Target, a DUF3617 family protein from Pseudomonadota: MRMTAVFATGLVAFLSGAQVSATDLPKEGSYDFMSCYSGTVNAIGFSKTHDASTSEYGGTIQSNPPGGLFDKVAFRCISLSYSEDGKTSTTIVCEGVDRDGHKYMTRIVGDGTNITRKVVAGTGKYEGMTASGTVEAMGPFGVSKPGTVQNCNHQKGSYRLK

Starting binder, a nanobody numbered sequentially along its chain: QVQLVESGGGSVQAGGSLRLSCAASGNISDIKAVGWFRQAPGKEREGVAALELLFKNGYYADSVKGRFTVSLDNAKNTVYLQMNSLKPEDTALYYCAASETSSRVYRLSTDLYDYWGQGTQVTVSA

Predicted structure:
Amino acid sequence: MRMTAVFATGLVAFLSGAQVSATDLPKEGSYDFMSCYSGTVNAIGFSKTHDASTSEYGGTIQSNPPGGLFDKVAFRCISLSYSEDGKTSTTIVCEGVDRDGHKYMTRIVGDGTNITRKVVAGTGKYEGMTASGTVEAMGPFGVSKPGTVQNCNHQKGSYRLK
Amino acid sequence: QVQLVESGGGSVQAGGSLRLSCAASGNISDIKAVGWFRQAPGKEREGVAALELLFKNGYYADSVKGRFTVSLDNAKNTVYLQMNSLKPEDTALYYCAASETSSRVYRLSTDLYDYWGQGTQVTVSA
């Protein structure tokens, strides 16, 4: 008994597109991205009015649509929060690195109610960059291991390049 | 002056679900954390869940982890407690509380919280 199978081979055409680097982006523009991260928290619980915590976390950025200024950035942050007489102070410093090795650094300072976020340094395409926008937390998420944090946020805003 | 009003309590059989609501009103701009507490007959009031409002991190007592979820509706100034897989030992009067301070260590401590609702009863039958 003979069985004959015929396989049709399709021709796949590859379209060559111009490579667009981040240095081709407008000097002013908008960003819209999802940022997800995981990290660890350590704490000092002196009292309910005097405590402190540190955290270290890292994550990734996915632009919407793909290809924006911050698309595919990997980032890490370190932070200190403390309360003195029930008044909270927070400082967070983050570094983002894109796929070409270009970097930026941000500082976040907060008083427990409001935050101020600033780009404080950048290299390559991020040199001289300023940015401002909103952060919408998507949490709360579960905690996968004691002493850890997992969260995502959605960020939208505008940037200016040098 | 912050006012908190709980709702959504009731009776349910073991394995059931309920969603509690905590509507906040008044001068809420300085609130940094919201907590859910419960008090069973003959027991001390205990922390169940909390939500830190700046970054929206949630925290849970071990006894409810994986079963209860806190969430926020900013437009309605309302915090929710979704309670799944309820057990008879979850029977208690549930309170919403708010604080002008946040703390990672004391987030489930009654002493952190300045404002309290009247409570809503949850009864879980076998």
């Amino acid at each position: 008994m003979r069985m004959t199978a015929v396989f049709a081979t399709g021709l796949v055409a590859f379209l060559s597109g111009a490579q667009v680097s981040a240095t081709d982006l407008p000097k002013e523009g908008s960003y819209d991205f999802m940022s997800c991260y995981s990290g660890t928290v350590n704490a000092i619980g002196f009292s309910k009015t005097h405590d402190a915590s540190t955290s270290e976390y890292g994550g990734t950025i996915q632009s919407n649509p793909p290809g924006g200024l911050f698309d595919k950035v990997a980032f890490r942050c370190i932070s200190l929060s403390y309360s003195e007489d029930g008044k909270t102070s927070t400082t967070i410093v983050c570094e983002g690195v894109d796929r070409d090795g270009h970097k930026y650094m941000t500082r976040i300072v907060g008083d427990g109610t409001n935050i101020t976020r600033k780009v404080v340094a950048g290299t390559g395409k991020y040199e001289g960059m300023t940015a401002s926008g909103t952060v919408e937390a998507m949490g709360p998420f579960g905690v996968s291991k004691p002493g850890t944090v997992q969260n995502c946020n959605h960020q939208k805003g505008s940037y200016r390049l040098k | 002056q912050v006012q908190l009003v709980e709702s959504g309590g009731g009776s349910v059989q073991a394995g059931g679900s309920l969603r509690l609501s905590c509507a906040a009103s008044g001068n809420i701009s300085d609130i940094k954390a919201v907590g859910w507490f419960r008090q069973a007959p003959g027991k001390e009031r205990e922390g169940v869940a909390a939500l830190e409002l700046l970054f929206k991190n949630g925290y849970y007592a071990d006894s409810v982890k994986g079963r209860f979820t806190v969430s926020l509706d900013n437009a309605k100034n309302t915090v929710y407690l979704q309670m799944n897989s309820l057990k008879p030992e979850d029977t208690a009067l549930y309170y919403c509380a708010a604080s002008e301070t946040s703390s990672r260590v004391y987030r489930l401590s009654t002493d952190l919280y300045d404002y309290w609702g009247q409570g809503t009863q949850v009864t879980v039958s076998a």

The site spans several target strands and their neighboring loops. The binder's CDR3 lies along target G45, S47, K48, D51 and S53 and reaches the loop at G86. CDR2 meets target I92, I115, N151 and the loop around P140, while CDR1 and CDR2 share the target loop at G112 and T113. All structures here are models, and every verdict on binding is computed from the interface rather than measured.

Step 1 pairs K32→N in CDR1 with K56→G in CDR2, and predicted affinity falls sharply. In the starting design, the current lead, binder K32 rests on target G112 and T113 and hydrogen-bonds to T113, while K56 lies against target A137. The variant cannot be placed reliably. Both mutations remove a long side chain, but their effects cannot be separated.

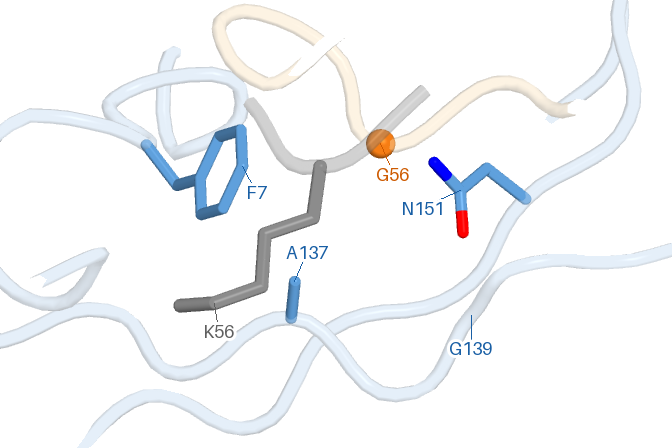
K56→G beside target A137, G139 and N151, with the old side chain in gray, the new one in orange and target residues in blue. Only one of the repeated predictions is pictured each time, with dashes for its possible hydrogen bonds; the discussion ignores those that don't recur across predictions.

Step 2, V105→A in CDR3, is predicted to be neutral. The valine sits against target G45, whereas alanine only grazes A43, I44, G45 and D51, and binder T101 loses its contacts with target G86. Those contacts seem dispensable here, but with no gain the lead stays.

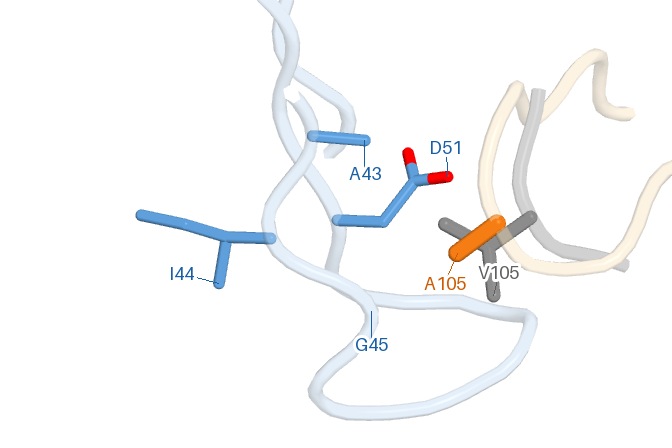
V105→A with target A43, I44, G45 and D51.

In step 3, R104→Q in CDR3 is predicted to diminish binding. The arginine reaches target V41 and S53, and the glutamine variant has no dependable pose. In this background, the shorter, uncharged side chain may be unable to replace those contacts.

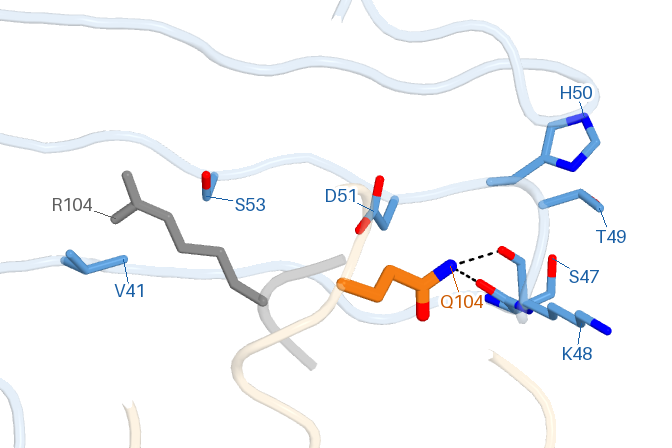
R104→Q near target V41, D51 and S53.

Step 4 combines F55→L and K56→G in CDR2, and the modelled interaction gets much weaker. Binder F55 lies on target I92 and makes a backbone hydrogen bond to N151, and K56 covers target A137. No trustworthy pose emerges for the variant. K56→G is shared with step 1, so a loosened CDR2 is a plausible cause, though the mutation is not tested alone.

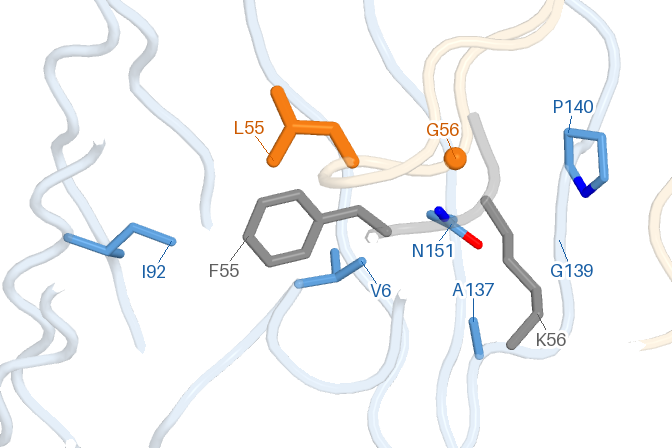
F55→L and K56→G near target I92, A137 and N151.

With N57→R in CDR2, step 5 leaves predicted affinity about level. The asparagine hydrogen-bonds to target N151, while arginine merely brushes P140 and N151. That bond appears not to be essential, and the lead keeps N57.

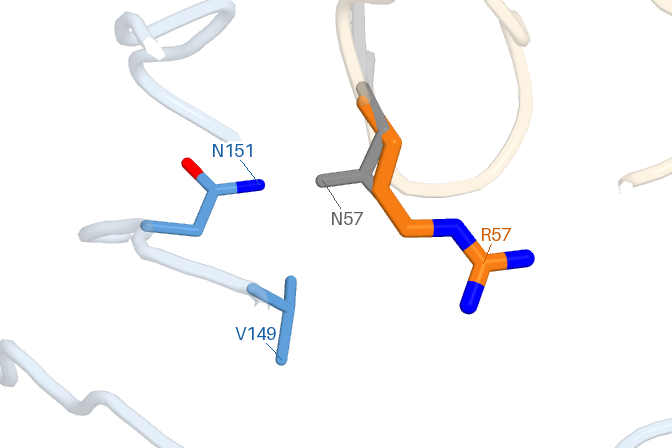
N57→R with target V149 and N151.

Step 6, L54→P in CDR2, is predicted to be deleterious. The leucine nestles against target G112, T113 and I115, and the proline variant's placement is uncertain. Proline has less reach and restricts the backbone, either of which could disturb this fit.

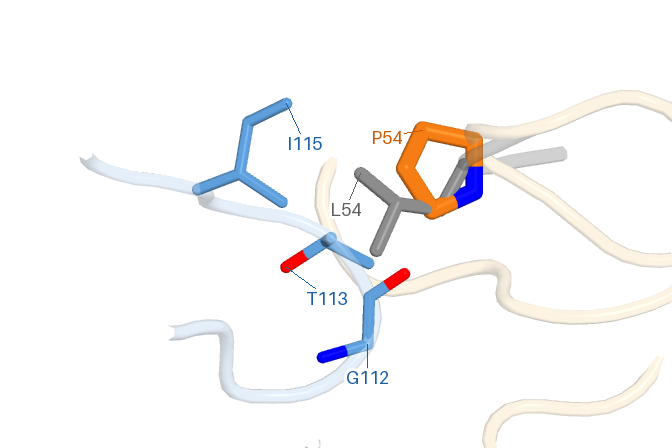
L54→P with target G112, T113 and I115.

Y106→E in CDR3 comes in step 7, and predicted affinity falls. The tyrosine covers target G45, S47 and K48 and hydrogen-bonds to the G45 backbone. The glutamate variant settles into no reliable pose. It might pair with target K48, but it gives up a broad ring and brings negative charge near target D51.

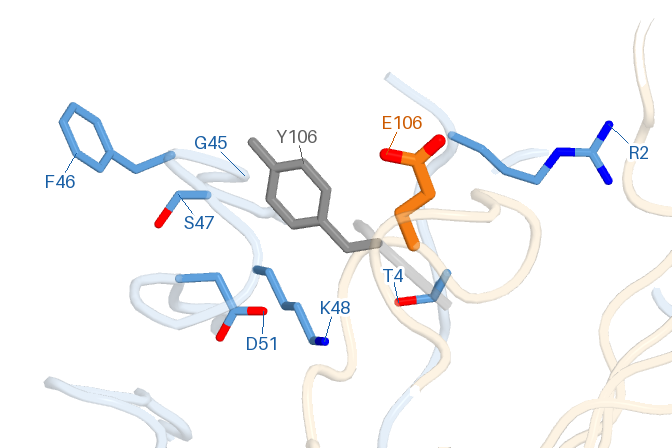
Y106→E near target G45, S47, K48 and D51.

Step 8 makes S29→Q in CDR1 and L54→Q in CDR2, a pair predicted to be neutral. Binder position 29 only skims target T113, before and after. Q54 still lies on target G112 and I115 and adds hydrogen bonds to the G112 and T113 backbone, while binder T101 loses its bond to target G86. Unlike proline, a flexible polar residue seems able to stand in for leucine. The lead is unchanged.

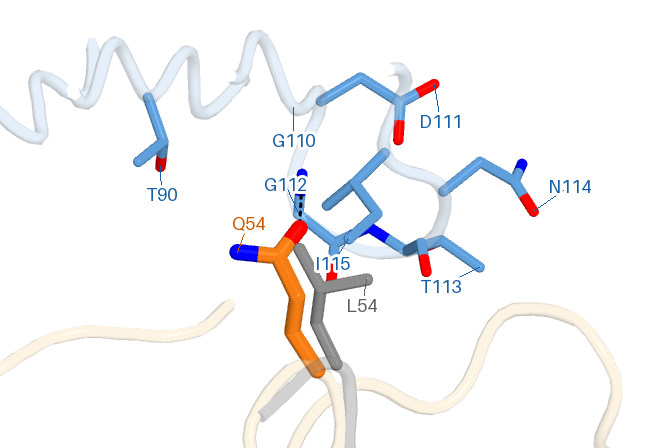
L54→Q with target G112, T113, N114 and I115.

In step 9, G58→P in CDR2 and D111→L in CDR3 together weaken the modelled interaction. Binder G58 has only marginal contact with target P140, and binder D111 sits against target K48. The new pose is too uncertain to read. A stiffened backbone or the loss of an acid beside the lysine could be responsible.

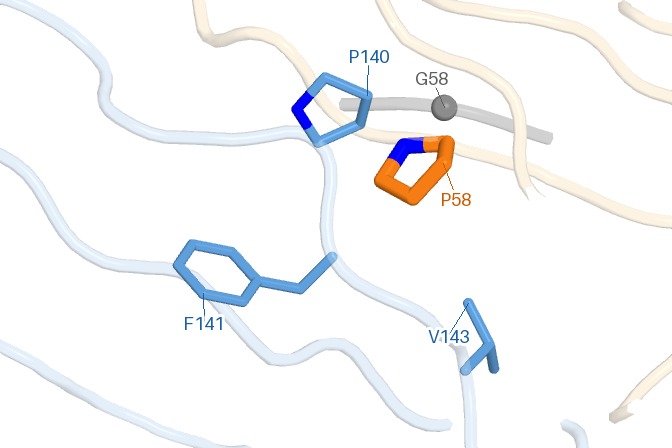
G58→P near target P140, F141 and V143.

Step 10 joins L51→T in CDR2 with R104→Q, and the pair is predicted to boost binding. Binder T51 stays on target P140, as leucine did, but the pose shifts. Q104 trades the arginine's contacts with target V41 and S53 for packing on D51 and hydrogen bonds to D51 and the S47 backbone. Binder K56 gains target G139, Y59 gains V149, and Y60 bonds to the F141 backbone, while binder T101 and V105 leave target G86 and G45.

R104→Q alone was unfavorable in step 3, so L51→T makes the difference in its presence, perhaps because the smaller residue lets the binder reseat. Whether it would help alone is unknown. Both mutations enter the current lead.

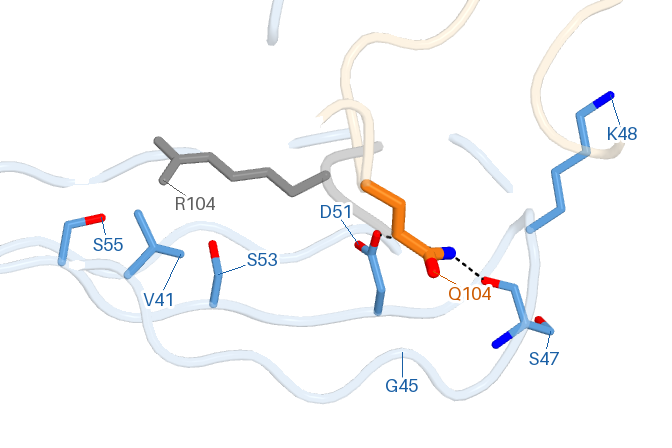
R104→Q with target V41, S47, D51 and S53.

Predicted affinity rises in step 11 with Y106→F. In the shifted pose the tyrosine rests on target A43, whereas phenylalanine spreads over G45, S47, K48 and D51. Binder F55 gains target T90, T101 regains G86, and Q104 gains A52. Binder N57, Y59 and K65 lose contacts with target Y37, V149 and V143, respectively. Taken with step 7, this suggests that the ring matters more than its hydroxyl. F106 is carried forward.

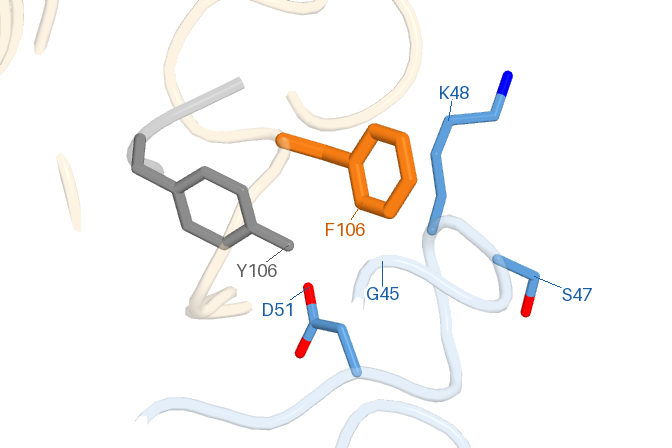
Y106→F with target G45, S47, K48 and D51, the old binder laid onto the new pose.

Step 12, Q104→M, makes little difference to predicted binding. Both residues fit against target D51, A52, S53 and S81 and bond to D51 through the backbone, but only glutamine hydrogen-bonds to S53. In this pose, shape seems to count for more than polarity. The lead retains Q104.

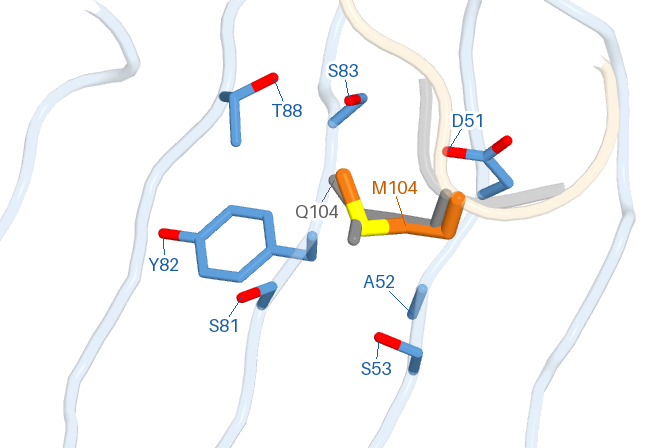
Q104→M with target D51, A52, S53 and S81.

T101→Y in CDR3, step 13, is predicted to be neutral. Either side chain leans on target G86, and binder V105 loses its packing against target D51. The larger ring finds no new partner, and the lead keeps threonine.

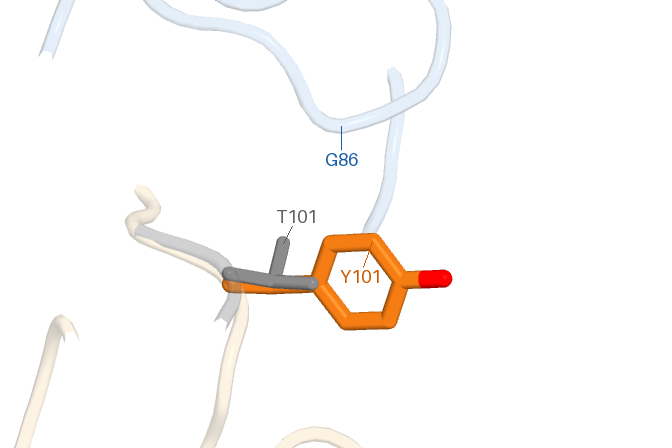
T101→Y beside target G86.

Step 14, S102→D in CDR3, is predicted to be beneficial. The serine hydrogen-bonds to target T88, while aspartate only grazes S83, G86 and T88, so the contacts do not explain the gain. D102 joins the current lead.

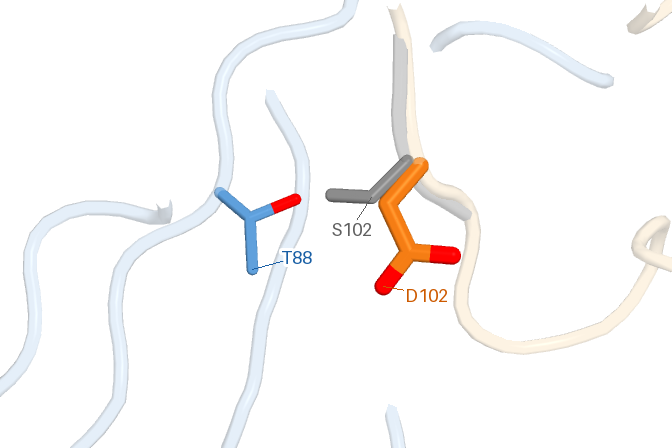
S102→D beside target T88.

Step 15 applies T101→Y to the lead bearing D102, and predicted affinity holds steady. Tyrosine again takes over threonine's contact with target G86 and adds nothing, so T101 stays.

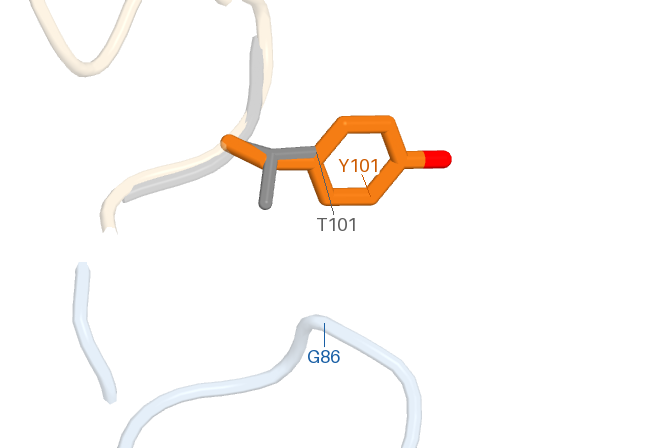
T101→Y and target G86.

Step 16 combines D102→S with D111→V, and the modelled interaction gets weaker. S102 recovers the hydrogen bond to target T88. Binder V111 still touches target K48 and bonds to it through the backbone, but the aspartate's salt bridge is gone. That loss may contribute, although undoing step 14 could account for the decline by itself. Neither mutation is kept.

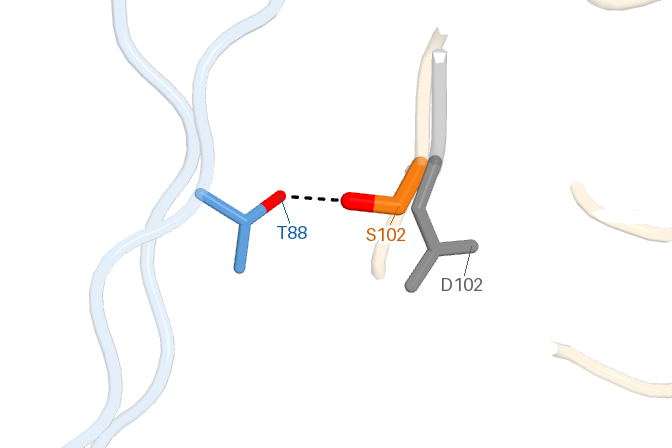
D102→S beside target T88.

The best design overall is the lead from step 14, carrying L51→T, S102→D, R104→Q and Y106→F. It is predicted to bind far better than the starting design, and its interface is modelled with moderate confidence.

Its sequence: QVQLVESGGGSVQAGGSLRLSCAASGNISDIKAVGWFRQAPGKEREGVAATELLFKNGYYADSVKGRFTVSLDNAKNTVYLQMNSLKPEDTALYYCAASETDSQVFRLSTDLYDYWGQGTQVTVSA

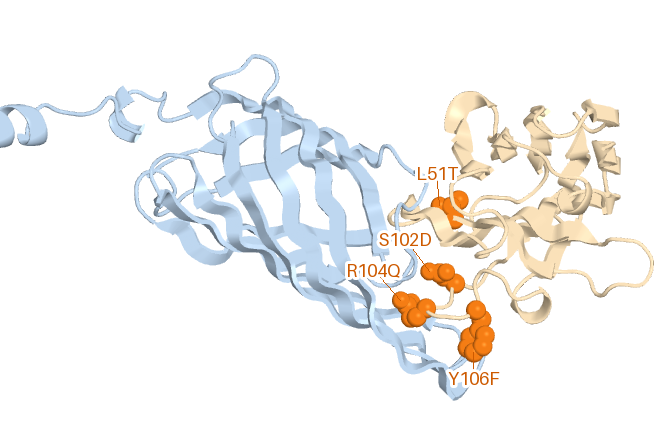
The final complex, with the target in pale blue, the binder in pale orange and the side chains that differ from the start as orange spheres.

The predictions favor a binder whose CDR3 lies closely along the target stretch from G45 to S53. They prefer phenylalanine at binder position 106, covering target G45, S47, K48 and D51. At 104, glutamine or methionine fits over target D51, A52, S53 and S81, provided here with threonine at binder 51 against target P140. Aspartate is favored at binder 102 for unclear reasons, and is worth keeping at 111, where it pairs with target K48.

In CDR2, the models support leucine, or possibly glutamine, at 54 against target G112 and I115. They also support keeping F55 on target T90, I92 and I115, and K56 on target A137 and G139, with both binder backbones bonded to target N151. Binder K32 covers the target's G112 and T113 loop, and framework residues Y60, K65, V70 and L72 extend the interface from target P140 to P146. Binder positions 57, 101 and 105 tolerate the substitutions tried without a predicted gain.

The predictions argue against proline at 54, glutamate at 106, and glutamine at 104 while leucine remains at 51. Glycine at 56, proline at 58, hydrophobic residues at 111, K32→N and F55→L are also suspect, though each appears only within an unfavorable pair.